# Mutating a nanobody against a BrnT family toxin

Our target is a BrnT family toxin from Curvibacter.

Target sequence: MVELEYDLLKNEANIRDRGLSYEWVRQFDFESSLIWQDTRQHYSEARYIALGLIGSRAHVVVYAETDRGIRVISFRKANHREQRRYEQETQSRNG

Starting nanobody, numbered sequentially along its chain: QVQLVESGGGLVQAGGSLRLSCAASGRTDGLILMGWFRQAQGKEREFVATILLAPGITYYTNSVKGRFTISRDDATNTVYLQMNSLKPEDTAIYYCAAAPEHRGSLVPNEDYYDYWGQGTQVTVSS

In silico complex, binder last:
């Protein structure tokens, strides 16, 4: 079973600023996502970026692994470039 | 650089079991996807099973579902393939593979994997 962890204050801020609860990551389709390591900084633990779907809309989840699942670090809708990348990468897989 | 070493292969009678291990060493902190492929003599290498390490999602080729289980050891950088109810058709060289990214499908072709082991022979006698 994959457990979901996150900072409660960050989640409250994300709801206020973006209208997105970290709880919605439970609906995120990791299996069909593009996932790579976040190397933008030297983090104390490995961080991962997943670009994938909730329903029909692309979103981005930044997360770390825990013993029982994942910890959500950030969560937002994908921007235009990310949406295009997702569509291009998954359509070439189908071709 | 990542090095993968398979172990646990051997000769077994049909209906028997084997557990394959794949030990990863080197720069393993960025690995996201690990899996098993196999190649029988005279045939193309084929996908067997894969695990998306975080959050731990697995996928199997149809011919091994219910008989094989892929798992990981959180304390070591080791992935296992438990192979039960073995059949002569499972005879092959088994290869471990790993990647630092996931490209949107757990039914991967070999091009999705960056690192490969040298293989371990599994022979199932009738």
């Amino acid at each position: 079973m994959v457990e979901l962890e996150y900072d409660l204050l960050k989640n409250e801020a994300n709801i206020r600023d973006r209208g997105l609860s970290y709880e919605w990551v439970r609906q995120f389709d990791f299996e069909s996502s593009l996932i790579w390591q976040d190397t933008r900084q030297h983090y104390s633990e490995a961080r991962y970026i997943a670009l994938g779907l909730i329903g029909s809309r692309a979103h981005v989840v930044v997360y770390a692994e825990t013993d029982r699942g994942i910890r959500v670090i950030s969560f937002r809708k994908a921007n235009h470039r990310e949406q295009r990348r997702y569509e291009q990468e998954t359509q070439s897989r189908n071709g | 650089q990542v090095q993968l070493v398979e172990s646990g292969g051997g000769l077994v009678q049909a209906g028997g079991s084997l557990r394959l291990s794949c030990a990863a060493s080197g720069r393993t902190d960025g690995l996201i996807l690990m899996g098993w492929f196999r190649q029988a003599q005279g045939k193309e290498r084929e996908f067997v099973a894969t695990i998306l390490l975080a959050p731990g999602i697995t996928y199997y080729t149809n011919s091994v579902k219910g008989r094989f289980t892929i798992s990981r050891d959180d304390a070591t950088n080791t992935v296992y393939l438990q192979m039960n109810s073995l059949k002569p058709e499972d005879t092959a060289i088994y290869y471990c593979a790993a990647a630092p990214e996931h490209r949107g499908s757990l039914v991967p072709n070999e091009d999705y994997y960056d690192y490969w082991g040298q293989g371990t022979q599994v022979t199932v006698s009738s």

Every structure and binding effect we discuss is computed rather than measured.

## G104->T/Y112->F

If we give the binder G104->T/Y112->F, both in CDR3, it is predicted to bind less strongly. G104 makes a backbone-to-backbone hydrogen bond with the target's S33. Threonine gives that up and bonds to the backbone of target E31 instead, while the binder's H102 loses its own bond there. Position 112 also loses a faint touch on target R93. New contacts appear elsewhere, including binder R103 against target L34, but apparently do not compensate. We keep the starting design.

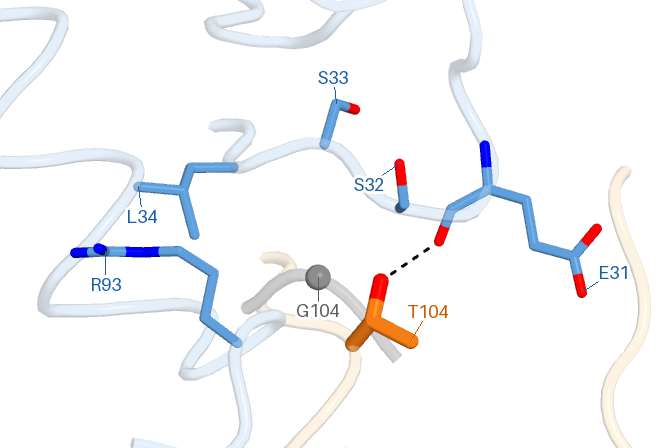
G104->T near target E31, S32 and S33, with the old side chain in gray, the new one in orange and target residues in blue. Here and below, any dashes link polar atoms that lie close in one sampled model; the text counts only contacts that most of the models share.

## D29->E/L106->P

Relative to the best design so far, D29->E/L106->P seems to disfavor the modelled complex. In CDR1, D29 hydrogen-bonds through its backbone to target Y48, whereas the longer glutamate only grazes that area. In CDR3, L106 rests against target E31, and proline makes no lasting contact. Either loss could account for the result.

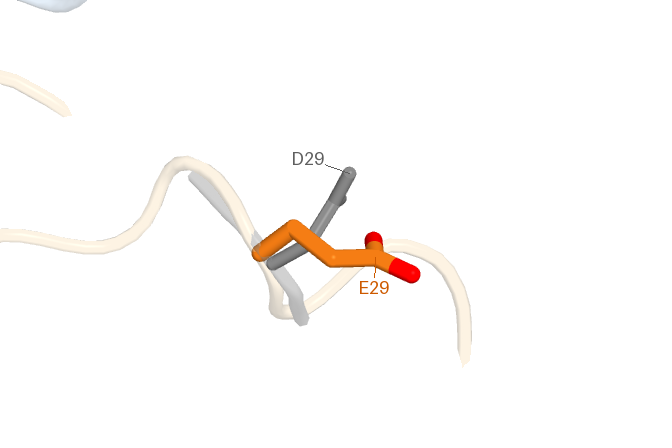
D29->E, with no target residue near enough to be drawn.

## H102->F

In terms of predicted binding, H102->F makes the binder inferior to the best design so far. This CDR3 histidine lies against target I35, pairs with its backbone, and hydrogen-bonds to the backbone of target E31. Phenylalanine keeps the I35 contacts and leans on E31, but its ring cannot supply that polar bond, which is a plausible cost. Binder I32 also slips off target W36.

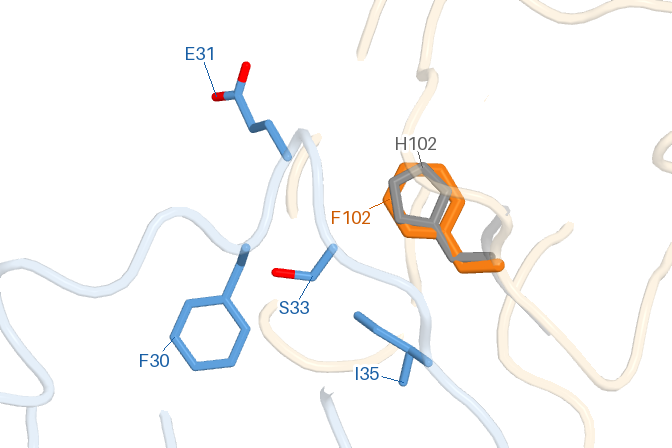
H102->F beside target E31, S33 and I35.

## I57->H/L106->I

With I57->H/L106->I, we expect the binder to hold the target less tightly. In CDR2, I57 only brushes target F30 and E31, while histidine settles against F30. At binder position 106, isoleucine meets E31 as leucine does. Nothing obvious is lost, so the contacts leave this outcome unexplained.

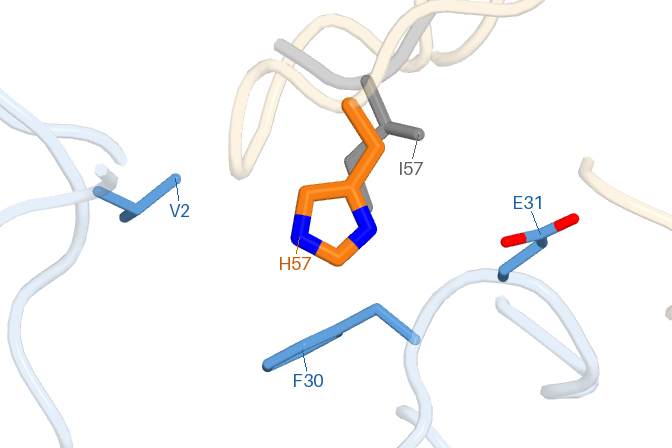
I57->H near target V2, F30 and E31.

## G104->A/Y112->H

Compared with the best design so far, G104->A/Y112->H appears to work against complex formation in the prediction. Alanine preserves the backbone bond to target S33 and adds contact with S32 and S33, while H112 loses the light touch on target R93. Perhaps the loop prefers glycine, which allows backbone shapes that other residues resist. But both variants at 104 also replace Y112, so we cannot separate the causes.

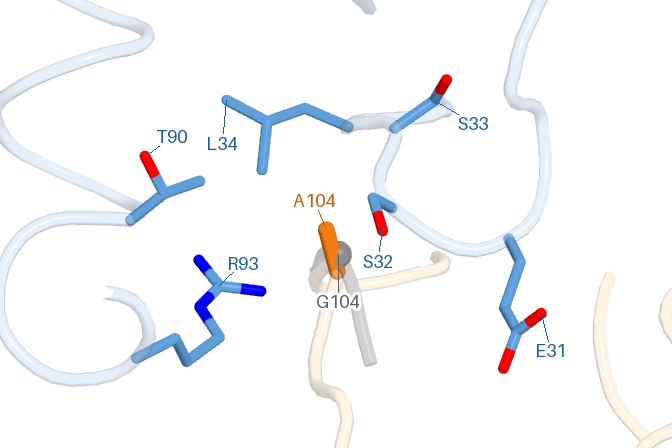
G104->A beside target S32, S33 and L34.

## A54->V/H102->F

For binding the target, A54->V/H102->F is computed to make the binder superior to the best design so far. In CDR2, A54 touches target E65 and hydrogen-bonds through its backbone to target Y63. Valine keeps both contacts, and its extra carbons reach the target's tyrosines, Y48 and Y63. F102 again trades the bond to E31 for nonpolar contact. Since H102->F alone is unfavorable, we can infer that valine drives the gain, probably by filling space against those rings. We carry both mutations forward.

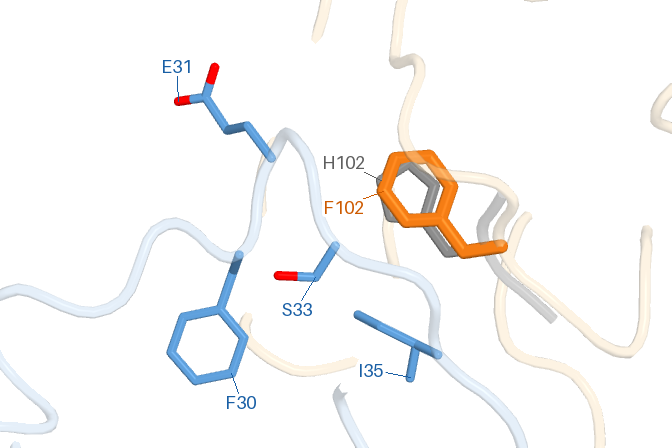
H102->F near target F30, E31, S33 and I35.

## G104->L/S105->D

If we now introduce G104->L/S105->D, the binder is predicted to bind far less strongly. Beforehand, G104 pairs with the backbone of target S33, and its CDR3 neighbor S105 grazes target E31. Afterward, there is no reliable placement of the binder to inspect. Leucine may crowd a spot suited to glycine, and aspartate may be repelled by E31.

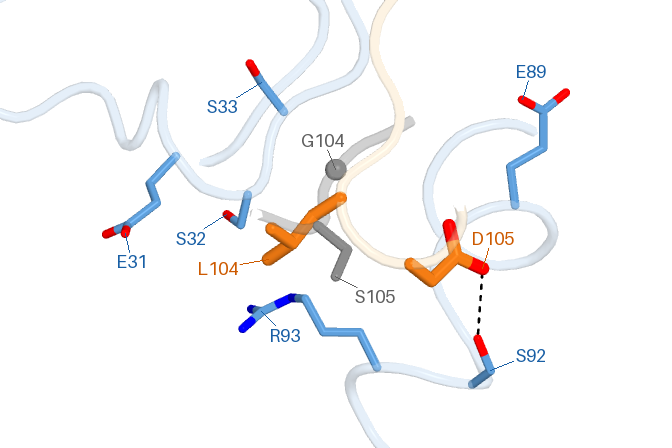
G104->L/S105->D near target E31, S32, S33 and R93.

## P100->D

Against the best design so far, P100->D seems to make the modelled complex less favorable. This CDR3 proline only skims target W36 and Q37, and aspartate still skims W36. The clearer changes are in CDR1: I32 leaves target W36, and D29 loses the backbone bond that it now makes to target Q37. A charge beside the tryptophan may unsettle this mostly nonpolar patch.

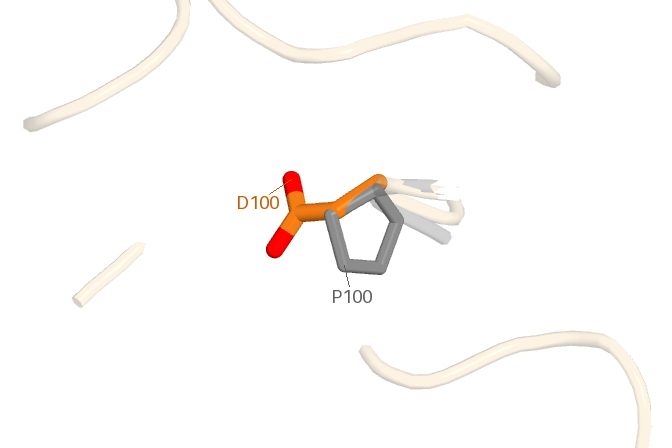
P100->D, with no target residue within drawing range.

## V54->G/P55->F

In predicted binding, V54->G/P55->F leaves the binder far inferior to the best design so far. V54 sits against target Y48, Y63 and E65, and P55 against target V2 and F30. The variant yields no trustworthy arrangement of the complex. Removing the valine side chain while swapping a rigid proline for a bulky ring plausibly disrupts the fit of CDR2.

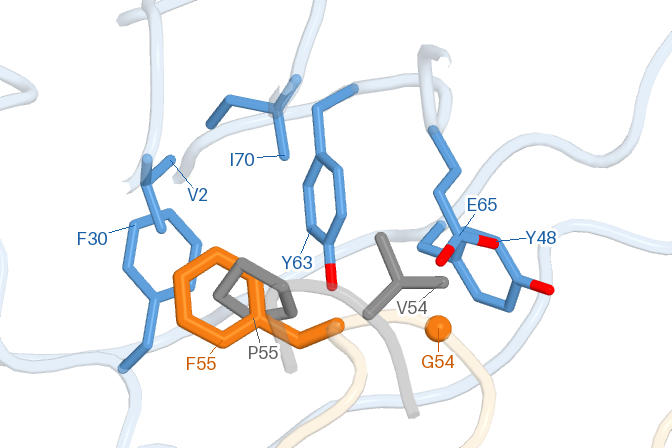
V54->G/P55->F among target V2, F30, Y48, Y63 and E65.

## G30->R/S105->T

If the binder receives G30->R/S105->T, it is expected to bind about as strongly as before. In CDR1, G30 lightly touches target Q37, and arginine merely extends that touch to T39. Threonine at 105 grazes target E31 just as serine does. These marginal contacts seem to tolerate the change without profiting from it, and we keep neither mutation.

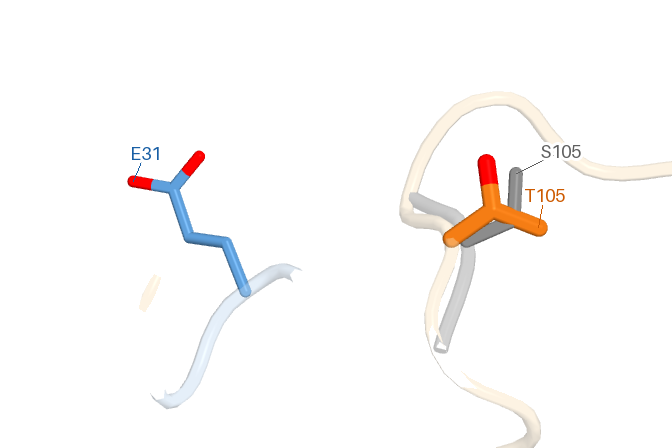
S105->T beside target E31.

## I57->Y/F102->I

Relative to the best design so far, I57->Y/F102->I seems to strongly disfavor the computed complex. In the current design, I57 and F102 both lie against target E31, and F102 also engages target I35. The variant cannot be placed with confidence. Tyrosine may be too large, or branched isoleucine may be a poor substitute for a flat ring.

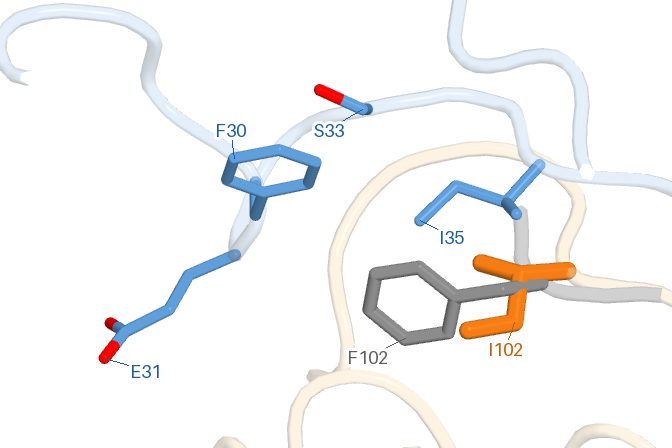
F102->I near target E31, S33 and I35.

## D29->Q/L53->K

As a partner for the target, the binder with D29->Q/L53->K is predicted to be much poorer than the best design so far. Glutamine loses D29's backbone bond to target Q37, although binder G30 picks one up. In CDR2, L53 grazes target E65, and we might expect lysine to form a salt bridge there, but it hydrogen-bonds to target Y48 instead. These exchanges do not explain so large a drop.

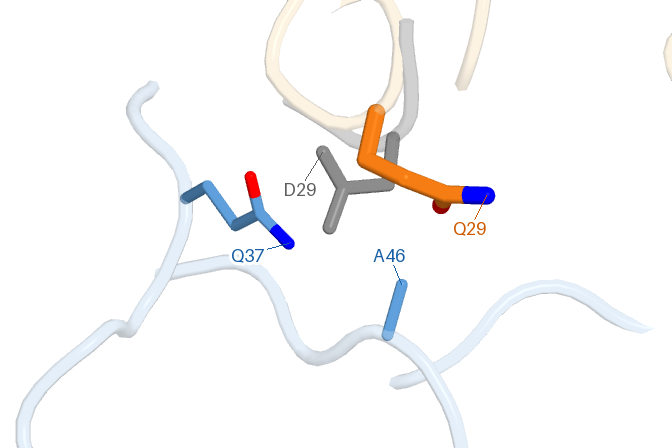
D29->Q near target Q37 and A46.

## P55->V

If we make only P55->V, the binder is predicted to bind much more weakly. Valine stays against target F30 but loses V2, and the effects spread. Binder V54 loses its backbone bond to target Y63, L106 leaves target E31, and D29 switches its bond from target Q37 to Y48. Binder I57 and Y59 gain contacts, apparently to little benefit. Proline restricts the backbone, so it probably holds CDR2 in a shape that another hydrophobic residue does not reproduce.

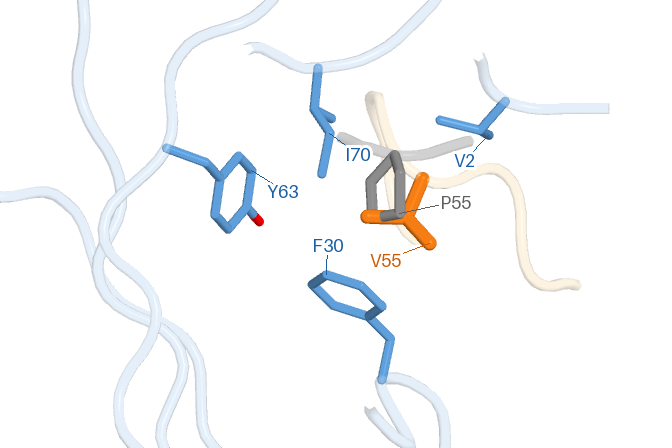
P55->V among target V2, F30, Y63 and I70.

## I32->V

Compared with the best design so far, I32->V seems to favor formation of the modelled complex. This CDR1 isoleucine contacts target I35, W36 and Y48. Valine, one carbon smaller, lets go of I35 but keeps both aromatic partners, and the neighboring binder residue L31 gains a backbone hydrogen bond to target Q37. The smaller side chain may let the loop settle against the target's strand. We carry V32 forward.

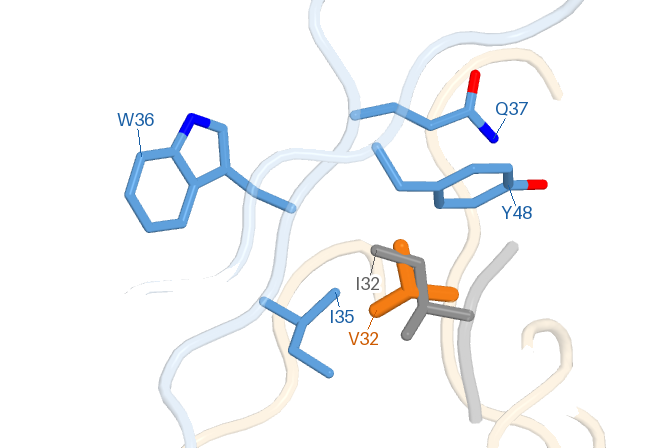
I32->V beside target I35, W36, Q37 and Y48.

## G30->D/F102->V

In terms of computed binding, G30->D/F102->V makes the binder far inferior to the best design so far. Aspartate at 30 only brushes target Q37. Valine at 102 keeps the contacts with target I35 but no longer reaches E31, and binder G104 loses its backbone bond to target S33. Binder P55 and E101 gain contacts elsewhere. As with isoleucine earlier, the result suggests that position 102 needs a ring, though neither replacement is tested alone.

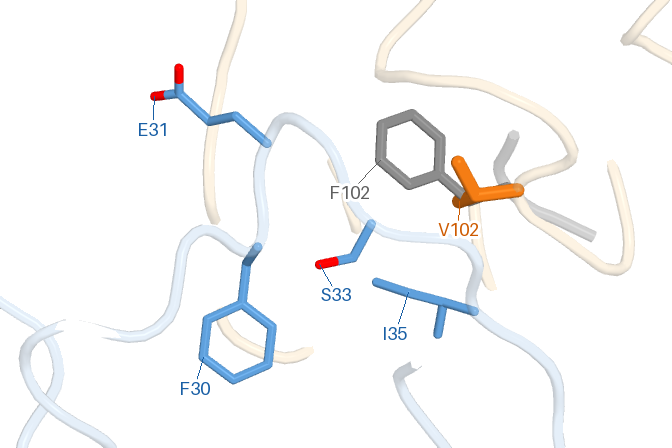
F102->V near target F30, E31, S33 and I35.

## P100->L/E101->I

If the binder takes on P100->L/E101->I, it is expected to bind more strongly. Both original CDR3 residues only skim target I35 and W36, and leucine at 100 does the same. Isoleucine at 101, however, rests against target L34, and binder R103 joins it there. Replacing a charge with a hydrophobic side chain plausibly suits this nonpolar strand, although we cannot divide the credit between the mutations. We carry both forward.

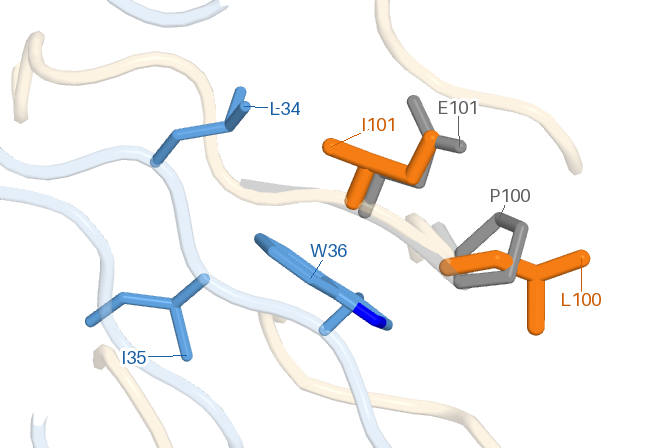
P100->L/E101->I alongside target L34, I35 and W36.

## V32->I/F102->Y

Relative to the best design so far, V32->I/F102->Y seems to leave predicted complex formation about unchanged. Isoleucine at 32 regains target I35 but loses W36, and binder L31 loses its bond to target Q37. Tyrosine at 102 keeps phenylalanine's contacts, adds target S33, and hydrogen-bonds to the backbone of E31, as the original histidine does. A gain at 102 may offset a loss at 32, but that is an inference. We keep V32 and F102.

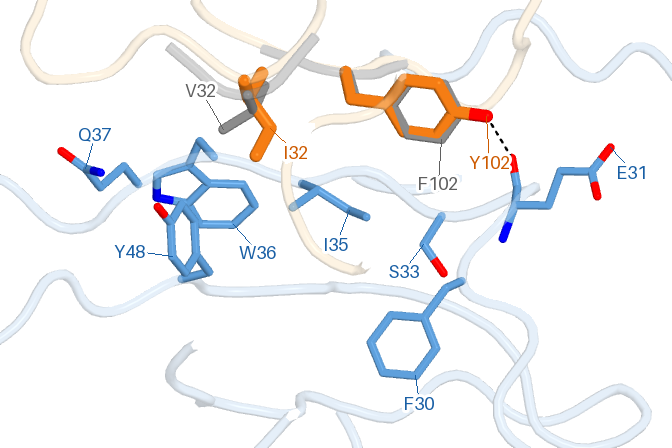
V32->I/F102->Y near target E31, S33, I35, W36 and Y48.

## What this target wants from a binder

The best design overall carries I32->V/A54->V/P100->L/E101->I/H102->F. It is predicted to bind far better than the starting nanobody, and its interface is modelled with confidence.

Final sequence: QVQLVESGGGLVQAGGSLRLSCAASGRTDGLVLMGWFRQAQGKEREFVATILLVPGITYYTNSVKGRFTISRDDATNTVYLQMNSLKPEDTAIYYCAAALIFRGSLVPNEDYYDYWGQGTQVTVSS

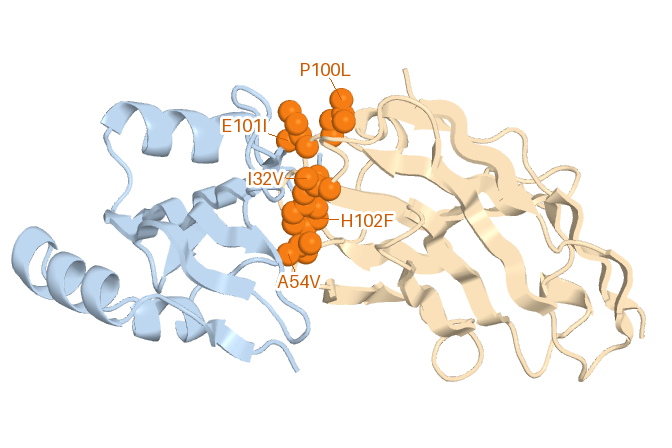
The whole final complex, with the target in pale blue, the binder in pale orange and the side chains that differ from the start as orange spheres.

The predictions favor a binder that follows the target's loop and strand from F30 to Q37, combining backbone hydrogen bonds with well-fitted nonpolar side chains. In CDR1, they favor a compact valine at 32 against target W36 and Y48, with the backbones of binder G30 and L31 bonding to Q37. In CDR2, they favor valine at 54 against target Y48 and Y63, and proline at 55 against F30. Framework residue R72 forms a salt bridge with target E65, though no variant tests it.

In CDR3, the predictions favor hydrophobic residues at 100 and 101 near target L34 to W36, an aromatic ring at 102 between target E31 and I35, and glycine at 104 pairing with target S33. In the final model, binder R103 also forms a salt bridge with target E89 and a backbone bond with Q91.

The predictions argue against replacing P55 or putting aspartate at 100. Less certainly, because the mutations come in pairs, they argue against branched aliphatic residues at 102, a side chain at 104, and longer replacements for D29. Throughout, extra contact alone is a poor guide: the favored side chains fit their patch of the target while leaving the nearby backbone free to hydrogen-bond to it.